# Shaping a nanobody to a bacterial NUDIX protein

A histidine sits in a loop between two strands of the target, a bacterial NUDIX domain-containing protein. The site examined here runs from that loop, across neighbouring strands, to the C-terminal helix and tail. The binder is a nanobody with three binding loops, CDR1, CDR2 and CDR3. Every structure and outcome below is computed, and none is measured.

Target sequence: MIATKACPIVLHSRHGIVHILAFKHPAAGHQLVKGTIEHGESSPEAAIRELCEESGICDAHVVSDLGLWNASYQEQIWSFQLCESGAELPDEWTFETSDDGGHTFAFYWHPLQRDLPEQCHPLFQSALREVRVRIGALTRPA

Starting nanobody: QVQLVESGGGLVQPGRSLRLSCAASGYTLRFSLVAWYRQAPGKQRELVASILGAINTDYADSVKGRFTISRDNGKNTVYLQMNSLKPEDTAVYYCNVPLGDYWGQGTQVTVSS

Predicted complex (target, then binder):
């Protein structure tokens, strides 16, 4: 498989519970950060770039490659990249993007073990479930 | 299989320090949320501190500024440095990995004159 999308994964802990970075798109609902890998760009590079461009987290680095996932959607192959920020992040924030005519994304921390809230395209529910499995596998190699 | 082993507990006078250790086998702590809980007699188990990654730490209000959680990934071990101990810190302290619901056996900390 050859990756077409990069998905940066950022984790956070609150009250003993693992959370994952998510956001609400004003029209499309709840999502994970994801973007197209550009020509000549590696998956880790794309993940860091998309994280900065879509969320404003521009000091992150990749700490583990969680591998490729066939999303079975529009021929997308996602590369999951576990990232860590160099600095403490807020509990929530908004970020202005110029893509798709300009939108304000509302970022928050979502409990890793729970499905995303409605409204949410099934693609992102499936992605979250896949991330859940891969994080678990990272701590208990076969 | 997976084992979490706490050590470093004991009897100490108020104002003194202890360092607890949680060593893991069969599980890699580096990428996991690791927590310290404590339970005093007759009380519910409460979260004391947690660590995820390099900088993501959380502390109960009652221990902020006195306790520090840290990890040594080379030793697959998480620590709880407990300074300025008070009698109300007396409890059994447990190491926990919430993902997979793994718990150690606990280590007793007693702070008494």
């Amino acid at each position: 498989m050859i990756a077409t999308k990069a998905c940066p994964i950022v984790l956070h802990s609150r009250h003993g519970i693992v959370h994952i970075l998510a956001f609400k798109h004003p029209a499309a609902g709840h999502q994970l950060v994801k973007g197209t890998i550009e020509h000549g760009e590696s998956s880790p590079e794309a993940a860091i770039r998309e994280l900065c461009e879509e969320s404003g987290i521009c000091d992150a680095h990749v700490v583990s490659d969680l591998g490729l996932w066939n999303a079975s959607y529009q021929e997308q192959i996602w590369s999951f990249q576990l990232c860590e920020s160099g600095a403490e992040l807020p509990d929530e924030w908004t970020f202005e993007t110029s893509d798709d005519g300009g939108h304000t994304f509302a970022f928050y921390w979502h409990p890793l073990q729970r499905d995303l809230p409605e409204q949410c395209h099934p693609l992102f529910q499936s992605a979250l479930r896949e991330v859940r499995v891969r994080i678990g596998a990272l701590t208990r190699p076969a | 299989q997976v084992q979490l082993v706490e050590s470093g507990g004991g009897l100490v006078q108020p104002g003194r320090s202890l360092r607890l250790s949680c060593a893991a086998s069969g599980y890699t702590l580096r990428f996991s949320l690791v927590a310290w809980y404590r339970q005093a007699p007759g009380k519910q188990r409460e979260l004391v501190a947690s660590i995820l990654g390099a900088i993501n730490t959380d502390y109960a209000d009652s221990v902020k500024g006195r306790f520090t959680i840290s990890r040594d990934n080379g030793k697959n071990t998480v620590y709880l440095q407990m300074n300025s101990l008070k009698p109300e810190d007396t409890a059994v302290y447990y190491c926990n990995v919430p993902l997979g619901d793994y718990w150690g056996q606990g280590t007793q900390v007693t702070v008494s004159s």

Numbering is sequential along each chain and follows no antibody scheme. Substitutions are always in the binder, and each candidate is built on, and compared with, the best design so far.

## CDR1 and its neighbours

Problem: Characterise the effect of Thr28→Ser, Phe31→Leu and Gly53→Asn on binding.

Solution: Predicted binding improves, and all three are kept. Phe31 lies against target Val63, Ser64 and Leu138, whereas the smaller Leu retains only Val63. Position 28 loses its backbone hydrogen bond to target Thr139, and position 53 still just grazes target Glu84. Binder Leu99 reaches target Leu112, but other contacts disappear, so the contacts leave the gain unexplained.

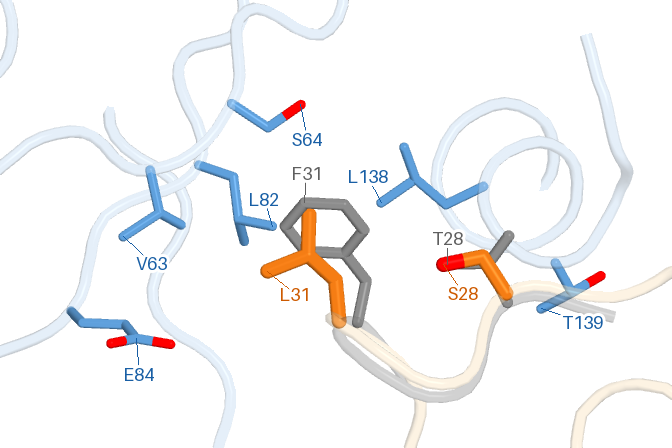
Phe31→Leu and Thr28→Ser near target Val63, Ser64, Leu138 and Thr139, with old side chains gray, new ones orange and target residues blue. In every panel, a dashed line is a polar contact in that particular model; the discussion ignores those that don't recur across predictions.

Problem: Could Tyr27→Asp, Leu33→Tyr and Pro98→Ser cost the binder some of its grip?

Solution: Yes, the predicted grip loosens greatly, and no reliable binding arrangement emerges. Beforehand, Tyr27 rests on target Thr139, Leu33 nestles among target Ser13, Gly16, Ile17 and Val18, and Pro98 brushes target Gly16. A bulky tyrosine may crowd position 33, but the blame cannot yet be divided.

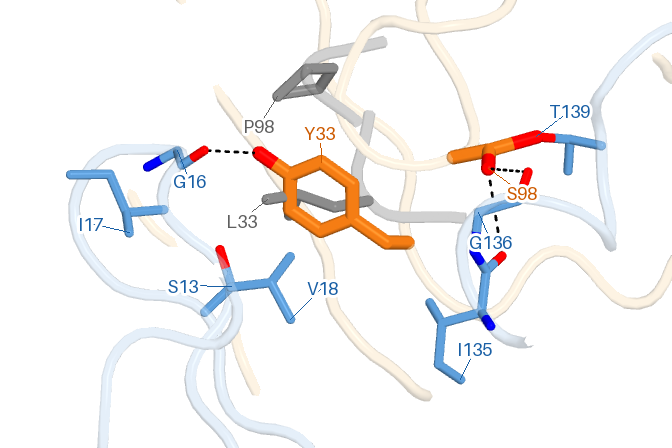
Leu33→Tyr and Pro98→Ser with target Ser13, Gly16, Ile17, Val18 and Thr139.

Problem: Evaluate Tyr27→Asp alone: better binder, worse binder, or equivalent?

Solution: A much worse binder is predicted. Asp still touches target Thr139 and even adds a hydrogen bond to the backbone of target Arg140. That bond apparently cannot compensate for replacing a broad ring with a small, charged group that is costly to take out of water.

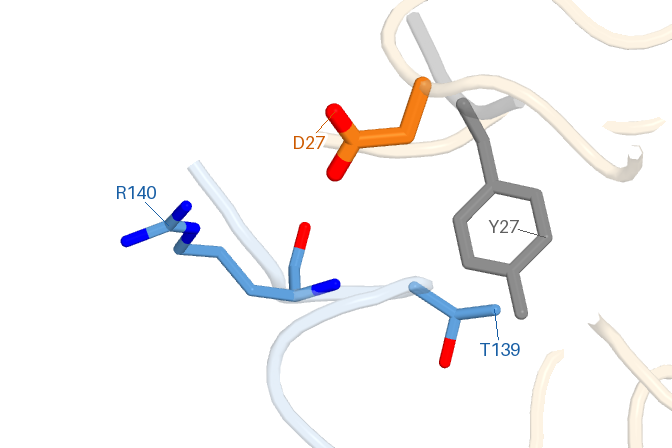
Tyr27→Asp beside target Thr139 and Arg140.

## CDR2 and the histidine loop

Problem: Do Asn56→Asp and Asp58→Glu favour binding or disfavour it?

Solution: They favour it in the prediction, and both carry forward. Asp56 preserves the hydrogen bonds to target His12 and the Ser13 backbone, and now also packs against Ser13. The longer Glu58 keeps the bond to the target's His15 backbone, adds one to the Gly16 backbone and leans on Arg14. Extra reach and negative charge plausibly suit this arginine-bearing loop, though neither substitution is tested alone.

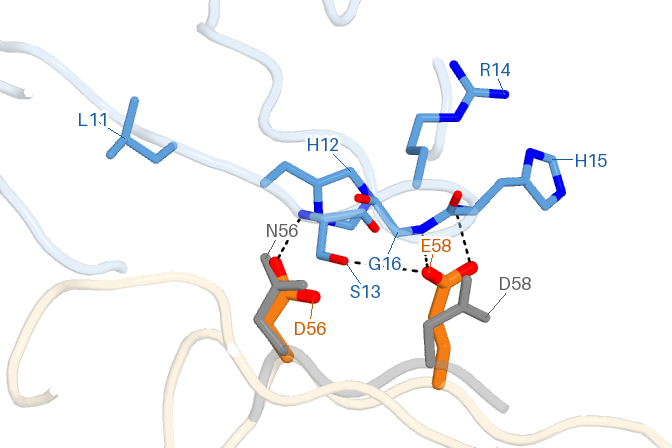
Asn56→Asp and Asp58→Glu along target Leu11 through Gly16.

Problem: Do Asn53→Gly and Thr57→Ile strengthen the binder's hold?

Solution: No, predicted binding stays roughly where it was, and neither is adopted here. Asn53, by now resting on target Glu84, gives way to a glycine that hardly reaches it. Position 57 has no lasting contact either way. Binder Glu58 loses target Arg14 and Gly16, suggesting that those particular contacts are dispensable.

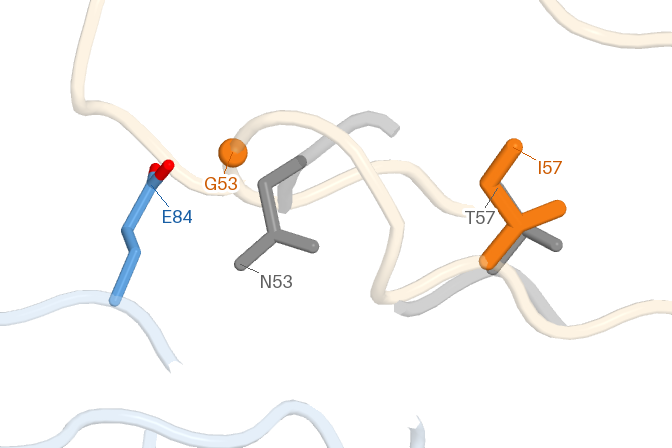
The candidate carrying Asn53→Gly and Thr57→Ile, with target Glu84.

## Across the binding loops

Problem: Gain, loss or no change from Gly26→Met, Ala54→Ser and Thr57→Ile?

Solution: A predicted gain, so all three stay. Gly26 only skims target Thr139 and Pro141, while Met supplies a flexible, nonpolar side chain that settles against the proline ring. Positions 54 and 57 make no steady contact before or after, and binder Glu58 loses its bond to target Gly16. Met26 is a plausible contributor, but its share is not isolated.

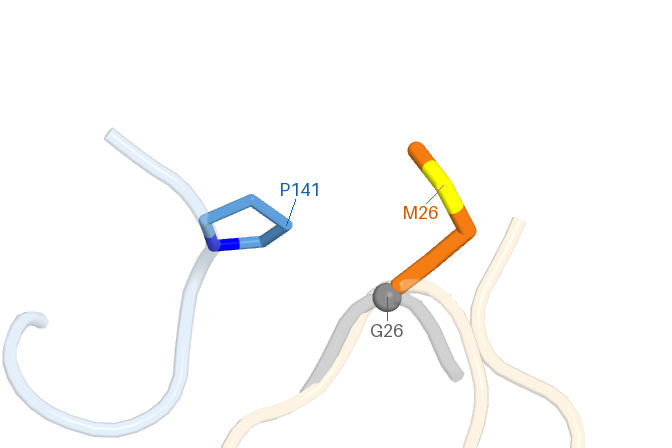
Gly26→Met beside target Pro141.

Problem: Characterise the effect of Met26→Leu, Leu33→Ile and Tyr102→Phe on binding.

Solution: Predicted binding suffers severely, leaving no trustworthy model of the complex. These conservative-looking swaps alter Met26 on target Pro141, Leu33 on the patch around target Val18, and Tyr102, which has no stable contact at this stage. Isoleucine branches closer to the backbone than leucine and may fit the patch poorly, although the other substitutions could also matter.

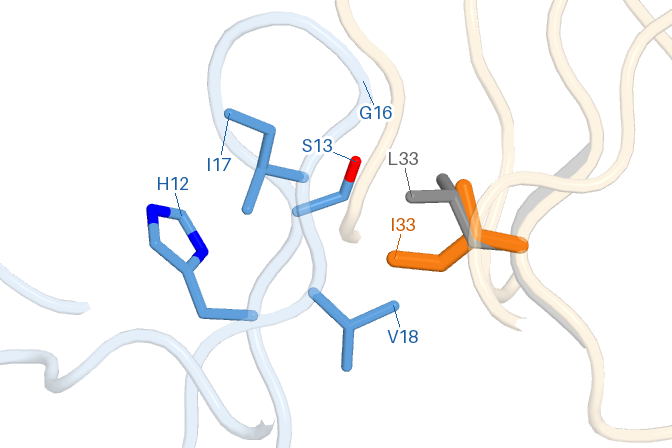
Leu33→Ile among target His12, Ser13, Gly16, Ile17 and Val18.

Problem: Could Leu52→Trp, Asp56→Ser and Pro98→Phe cost the binder some of its grip?

Solution: Yes, the modelled grip is far weaker, and the binder cannot be placed with confidence. Beforehand, Leu52 fits against target Leu11 and His12, Asp56 bonds to target His12 and Ser13, and Pro98 skims target Gly16. The large rings may not fit, and serine may be too short to maintain the bonds.

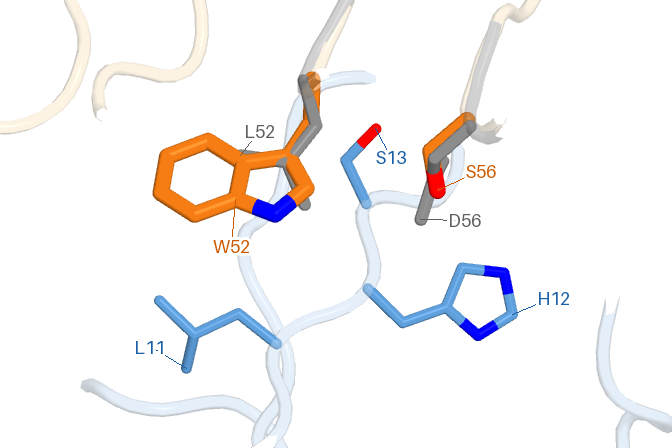
Leu52→Trp and Asp56→Ser with target Leu11, His12 and Ser13.

## The middle of CDR1

Problem: Evaluate Arg30→Ser with Ser32→Gly: better binder, worse binder, or equivalent?

Solution: A far worse binder, by prediction. Position 30 loses a faint touch on target Val63, and position 32 keeps one on target Thr139. Binder Tyr27 gains a hydrogen bond to target Thr139, while binder Ser50 loses one to target Ser13. Such modest shifts hardly explain the drop; perhaps glycine makes CDR1 too flexible.

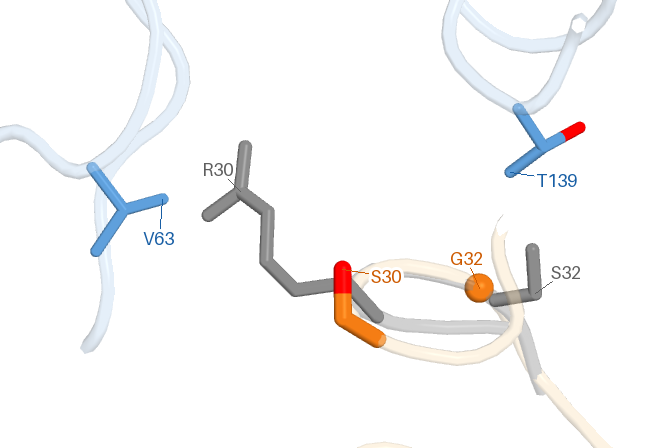
Ser32→Gly and Arg30→Ser near target Val63 and Thr139.

Problem: Does Leu33→Val favour binding or disfavour it?

Solution: It strongly disfavours predicted binding. Valine retains target Ser13 and Val18 but no longer reaches Gly16 or Ile17. As the only substitution, it shows that being hydrophobic is not enough here: leucine's length and shape seem necessary to cover the patch.

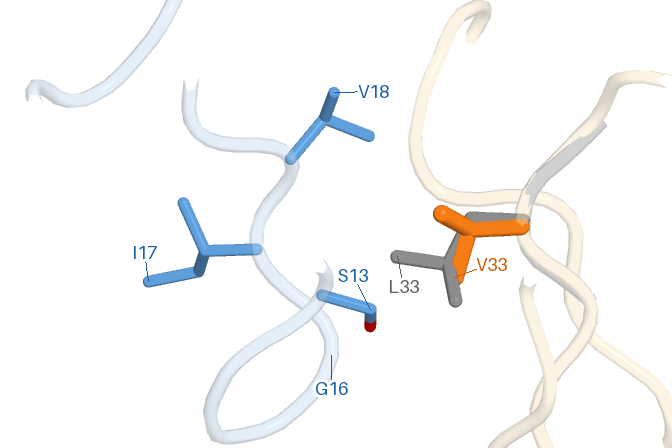
Leu33→Val facing target Ser13, Gly16, Ile17 and Val18.

Problem: Does Leu29→Phe strengthen the binder's hold?

Solution: Yes, it strengthens predicted binding and is retained. Neither side chain has a steady target contact, yet the neighbours rearrange. Binder Val2 meets target Pro141, and binder Ser25 pairs its backbone with that of target Ala142. Binder Met26 moves from target Pro141 to Thr139, which binder Tyr27 leaves. The ring probably acts indirectly, reshaping CDR1 to lie along the target's tail.

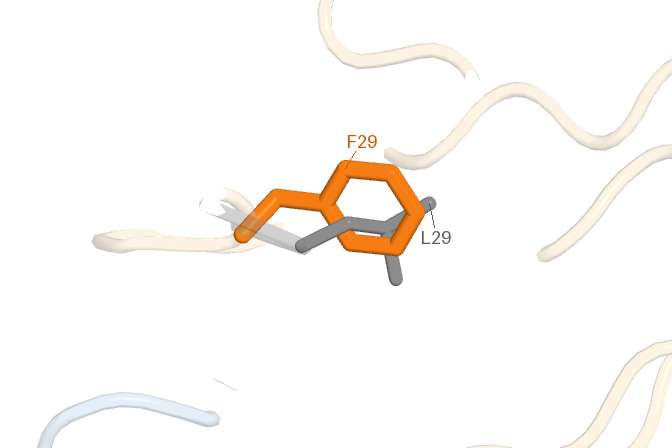
Leu29→Phe, with no target residue near enough to be drawn.

## The tail and the CDR2 edge

Problem: Gain, loss or no change from Tyr27→Trp, Ser28→Thr and Asn53→Gln?

Solution: A predicted loss. At this stage Tyr27 lies on target Leu138 and Arg140 and pairs backbones with Arg140, whereas Trp touches only target Ala142. Position 28 stays on target Leu138 and position 53 on target Glu84. Binder Ser54 gains bonds to that glutamate, but binder Ser25 loses its pairing with the tail. The larger ring may disturb CDR1's alignment, though it is not tested separately.

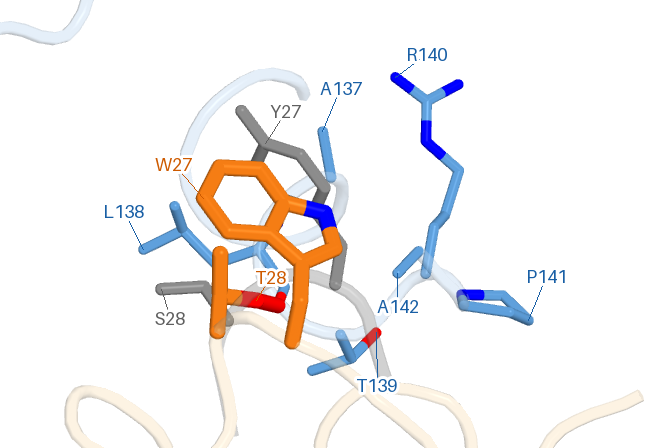
Tyr27→Trp and Ser28→Thr along target Ala137 through Ala142.

Problem: Characterise the effect of Asn53→Asp and Glu58→Ser on binding.

Solution: Predicted binding suffers badly, and no dependable complex is obtained. Asn53 rests on target Glu84, so Asp could bring like charges together. Glu58 lies on target Arg14 and bonds to the His15 backbone, which a short serine might not reach. Either change, or both, could be responsible.

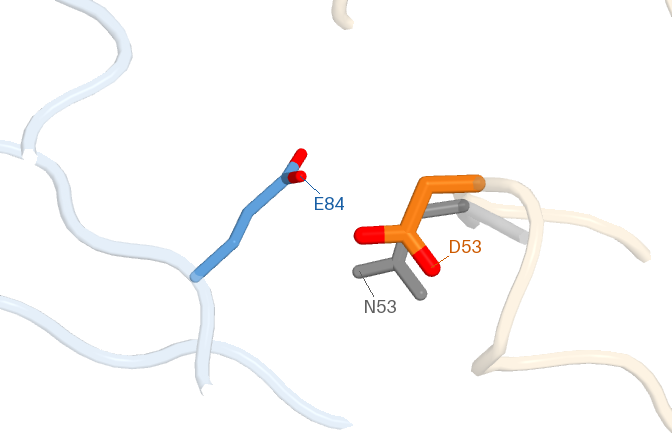
Asn53→Asp beside target Glu84, with the variant laid onto the earlier design's pose.

## Around target Val18 and the helix

Problem: Could Leu33→Lys cost the binder some of its grip?

Solution: Yes, the predicted grip loosens dramatically, and the binder docks differently. Position 33 abandons target Ser13, Gly16, Ile17 and Val18 for packing and a backbone hydrogen bond with target Val63. The original, largely nonpolar patch probably cannot accommodate a buried positive charge.

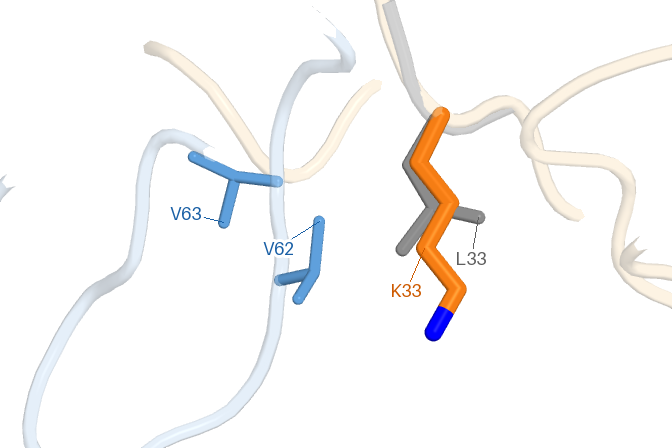
Leu33→Lys near target Val62 and Val63, with the old binder laid onto the new pose.

Problem: Evaluate Ser32→Leu: better binder, worse binder, or equivalent?

Solution: About equivalent in the prediction, so Ser32 remains. Leucine turns glancing contacts with target Leu138 and Thr139 into real packing, while binder Leu99 trades target Leu112 for Ile135. There is evidently room here, but filling it brings no clear benefit.

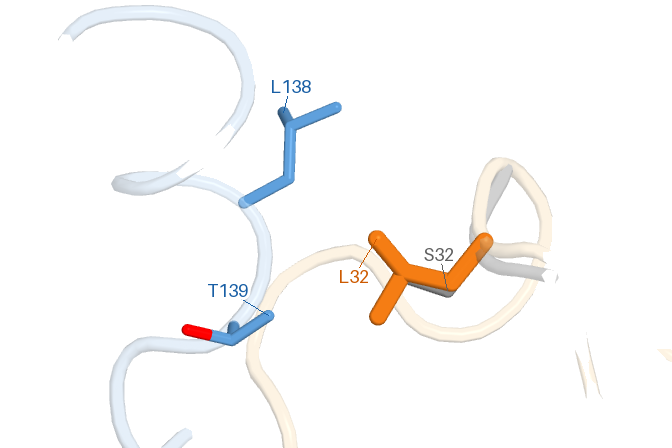
Ser32→Leu against target Leu138 and Thr139.

## The strands flanking the histidine loop

Problem: Do Leu33→Phe, Leu52→Ser and Glu58→Trp favour binding or disfavour it?

Solution: They disfavour it heavily in the prediction, which finds no convincing placement. Phe may overfill Leu33's place by target Val18, Ser offers less nonpolar surface than Leu52 to target Leu11 and His12, and Trp removes Glu58's charge beside target Arg14. Their separate effects are unknown.

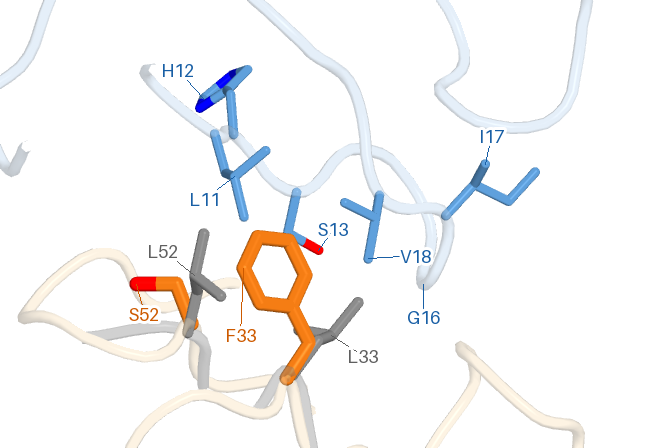
Leu33→Phe and Leu52→Ser near target Leu11, His12, Ser13 and Val18, with the variant laid onto the earlier design's pose.

Problem: Do Ser32→Leu, Asp56→Gln and Glu58→Leu strengthen the binder's hold?

Solution: No, predicted binding gets much weaker. Leu32 again packs on target Leu138 and Thr139. Gln56 keeps both hydrogen bonds but stops packing on target Ser13. Leu58 touches target Ser13 and Arg14 but cannot replace glutamate's bond to the His15 backbone. Since Ser32→Leu alone is neutral, the CDR2 substitutions, which remove both negative charges, are the likelier cause.

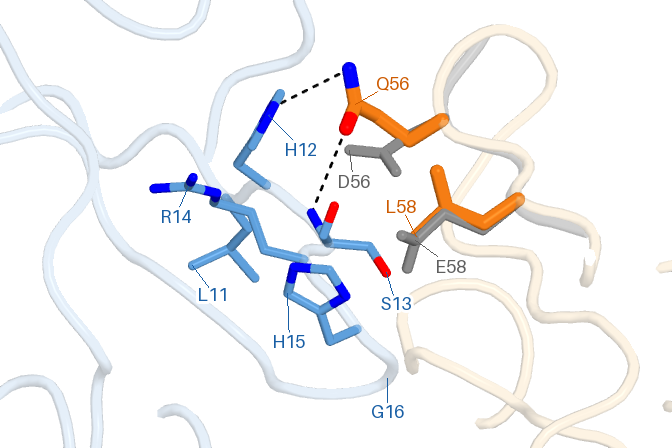
Glu58→Leu and Asp56→Gln along target Leu11 through Gly16.

## What the target asks of a binder

The best design overall is the Leu29→Phe candidate, which also carries Gly26→Met, Thr28→Ser, Phe31→Leu, Gly53→Asn, Ala54→Ser, Asn56→Asp, Thr57→Ile and Asp58→Glu. It is predicted to bind far better than the starting nanobody, with a confidently modelled interface.

Final sequence: QVQLVESGGGLVQPGRSLRLSCAASMYSFRLSLVAWYRQAPGKQRELVASILNSIDIEYADSVKGRFTISRDNGKNTVYLQMNSLKPEDTAVYYCNVPLGDYWGQGTQVTVSS

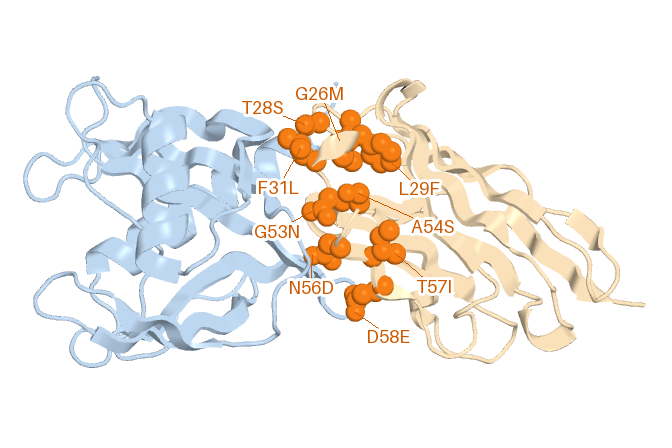
The whole final complex, with the target pale blue, the binder pale orange and side chains that differ from the start as orange spheres.

The predictions favour leucine at binder position 33, covering target Ser13, Gly16, Ile17 and Val18. Valine and lysine each do great harm alone, and every combination with Ile, Phe or Tyr there fares badly. Nearby, binder Leu52 covers target Leu11 and His12, Leu47 meets target His15, and Leu99 rests on target Val18 and Leu112.

At the histidine loop, the predictions favour the acidic pair Asp56 and Glu58, hydrogen-bonded to target His12 and the Ser13 and His15 backbones. Along the helix end and tail, they favour Tyr27 against target Leu138 and Arg140, with binder residues 25, 27 and 28 pairing backbone to backbone. Met26 and Leu31 add nonpolar packing, and Phe29 seems to shape the loop.

The computed results argue against a small charged residue at 27, a shorter or charged one at 33, and removing the CDR2 acids. Trp27, Gly32, Asp53 and large rings at 52 or 98 are suspect, though seen only in combinations. Extra contacts alone are a poor guide to predicted binding, as Asp27 and Leu32 show.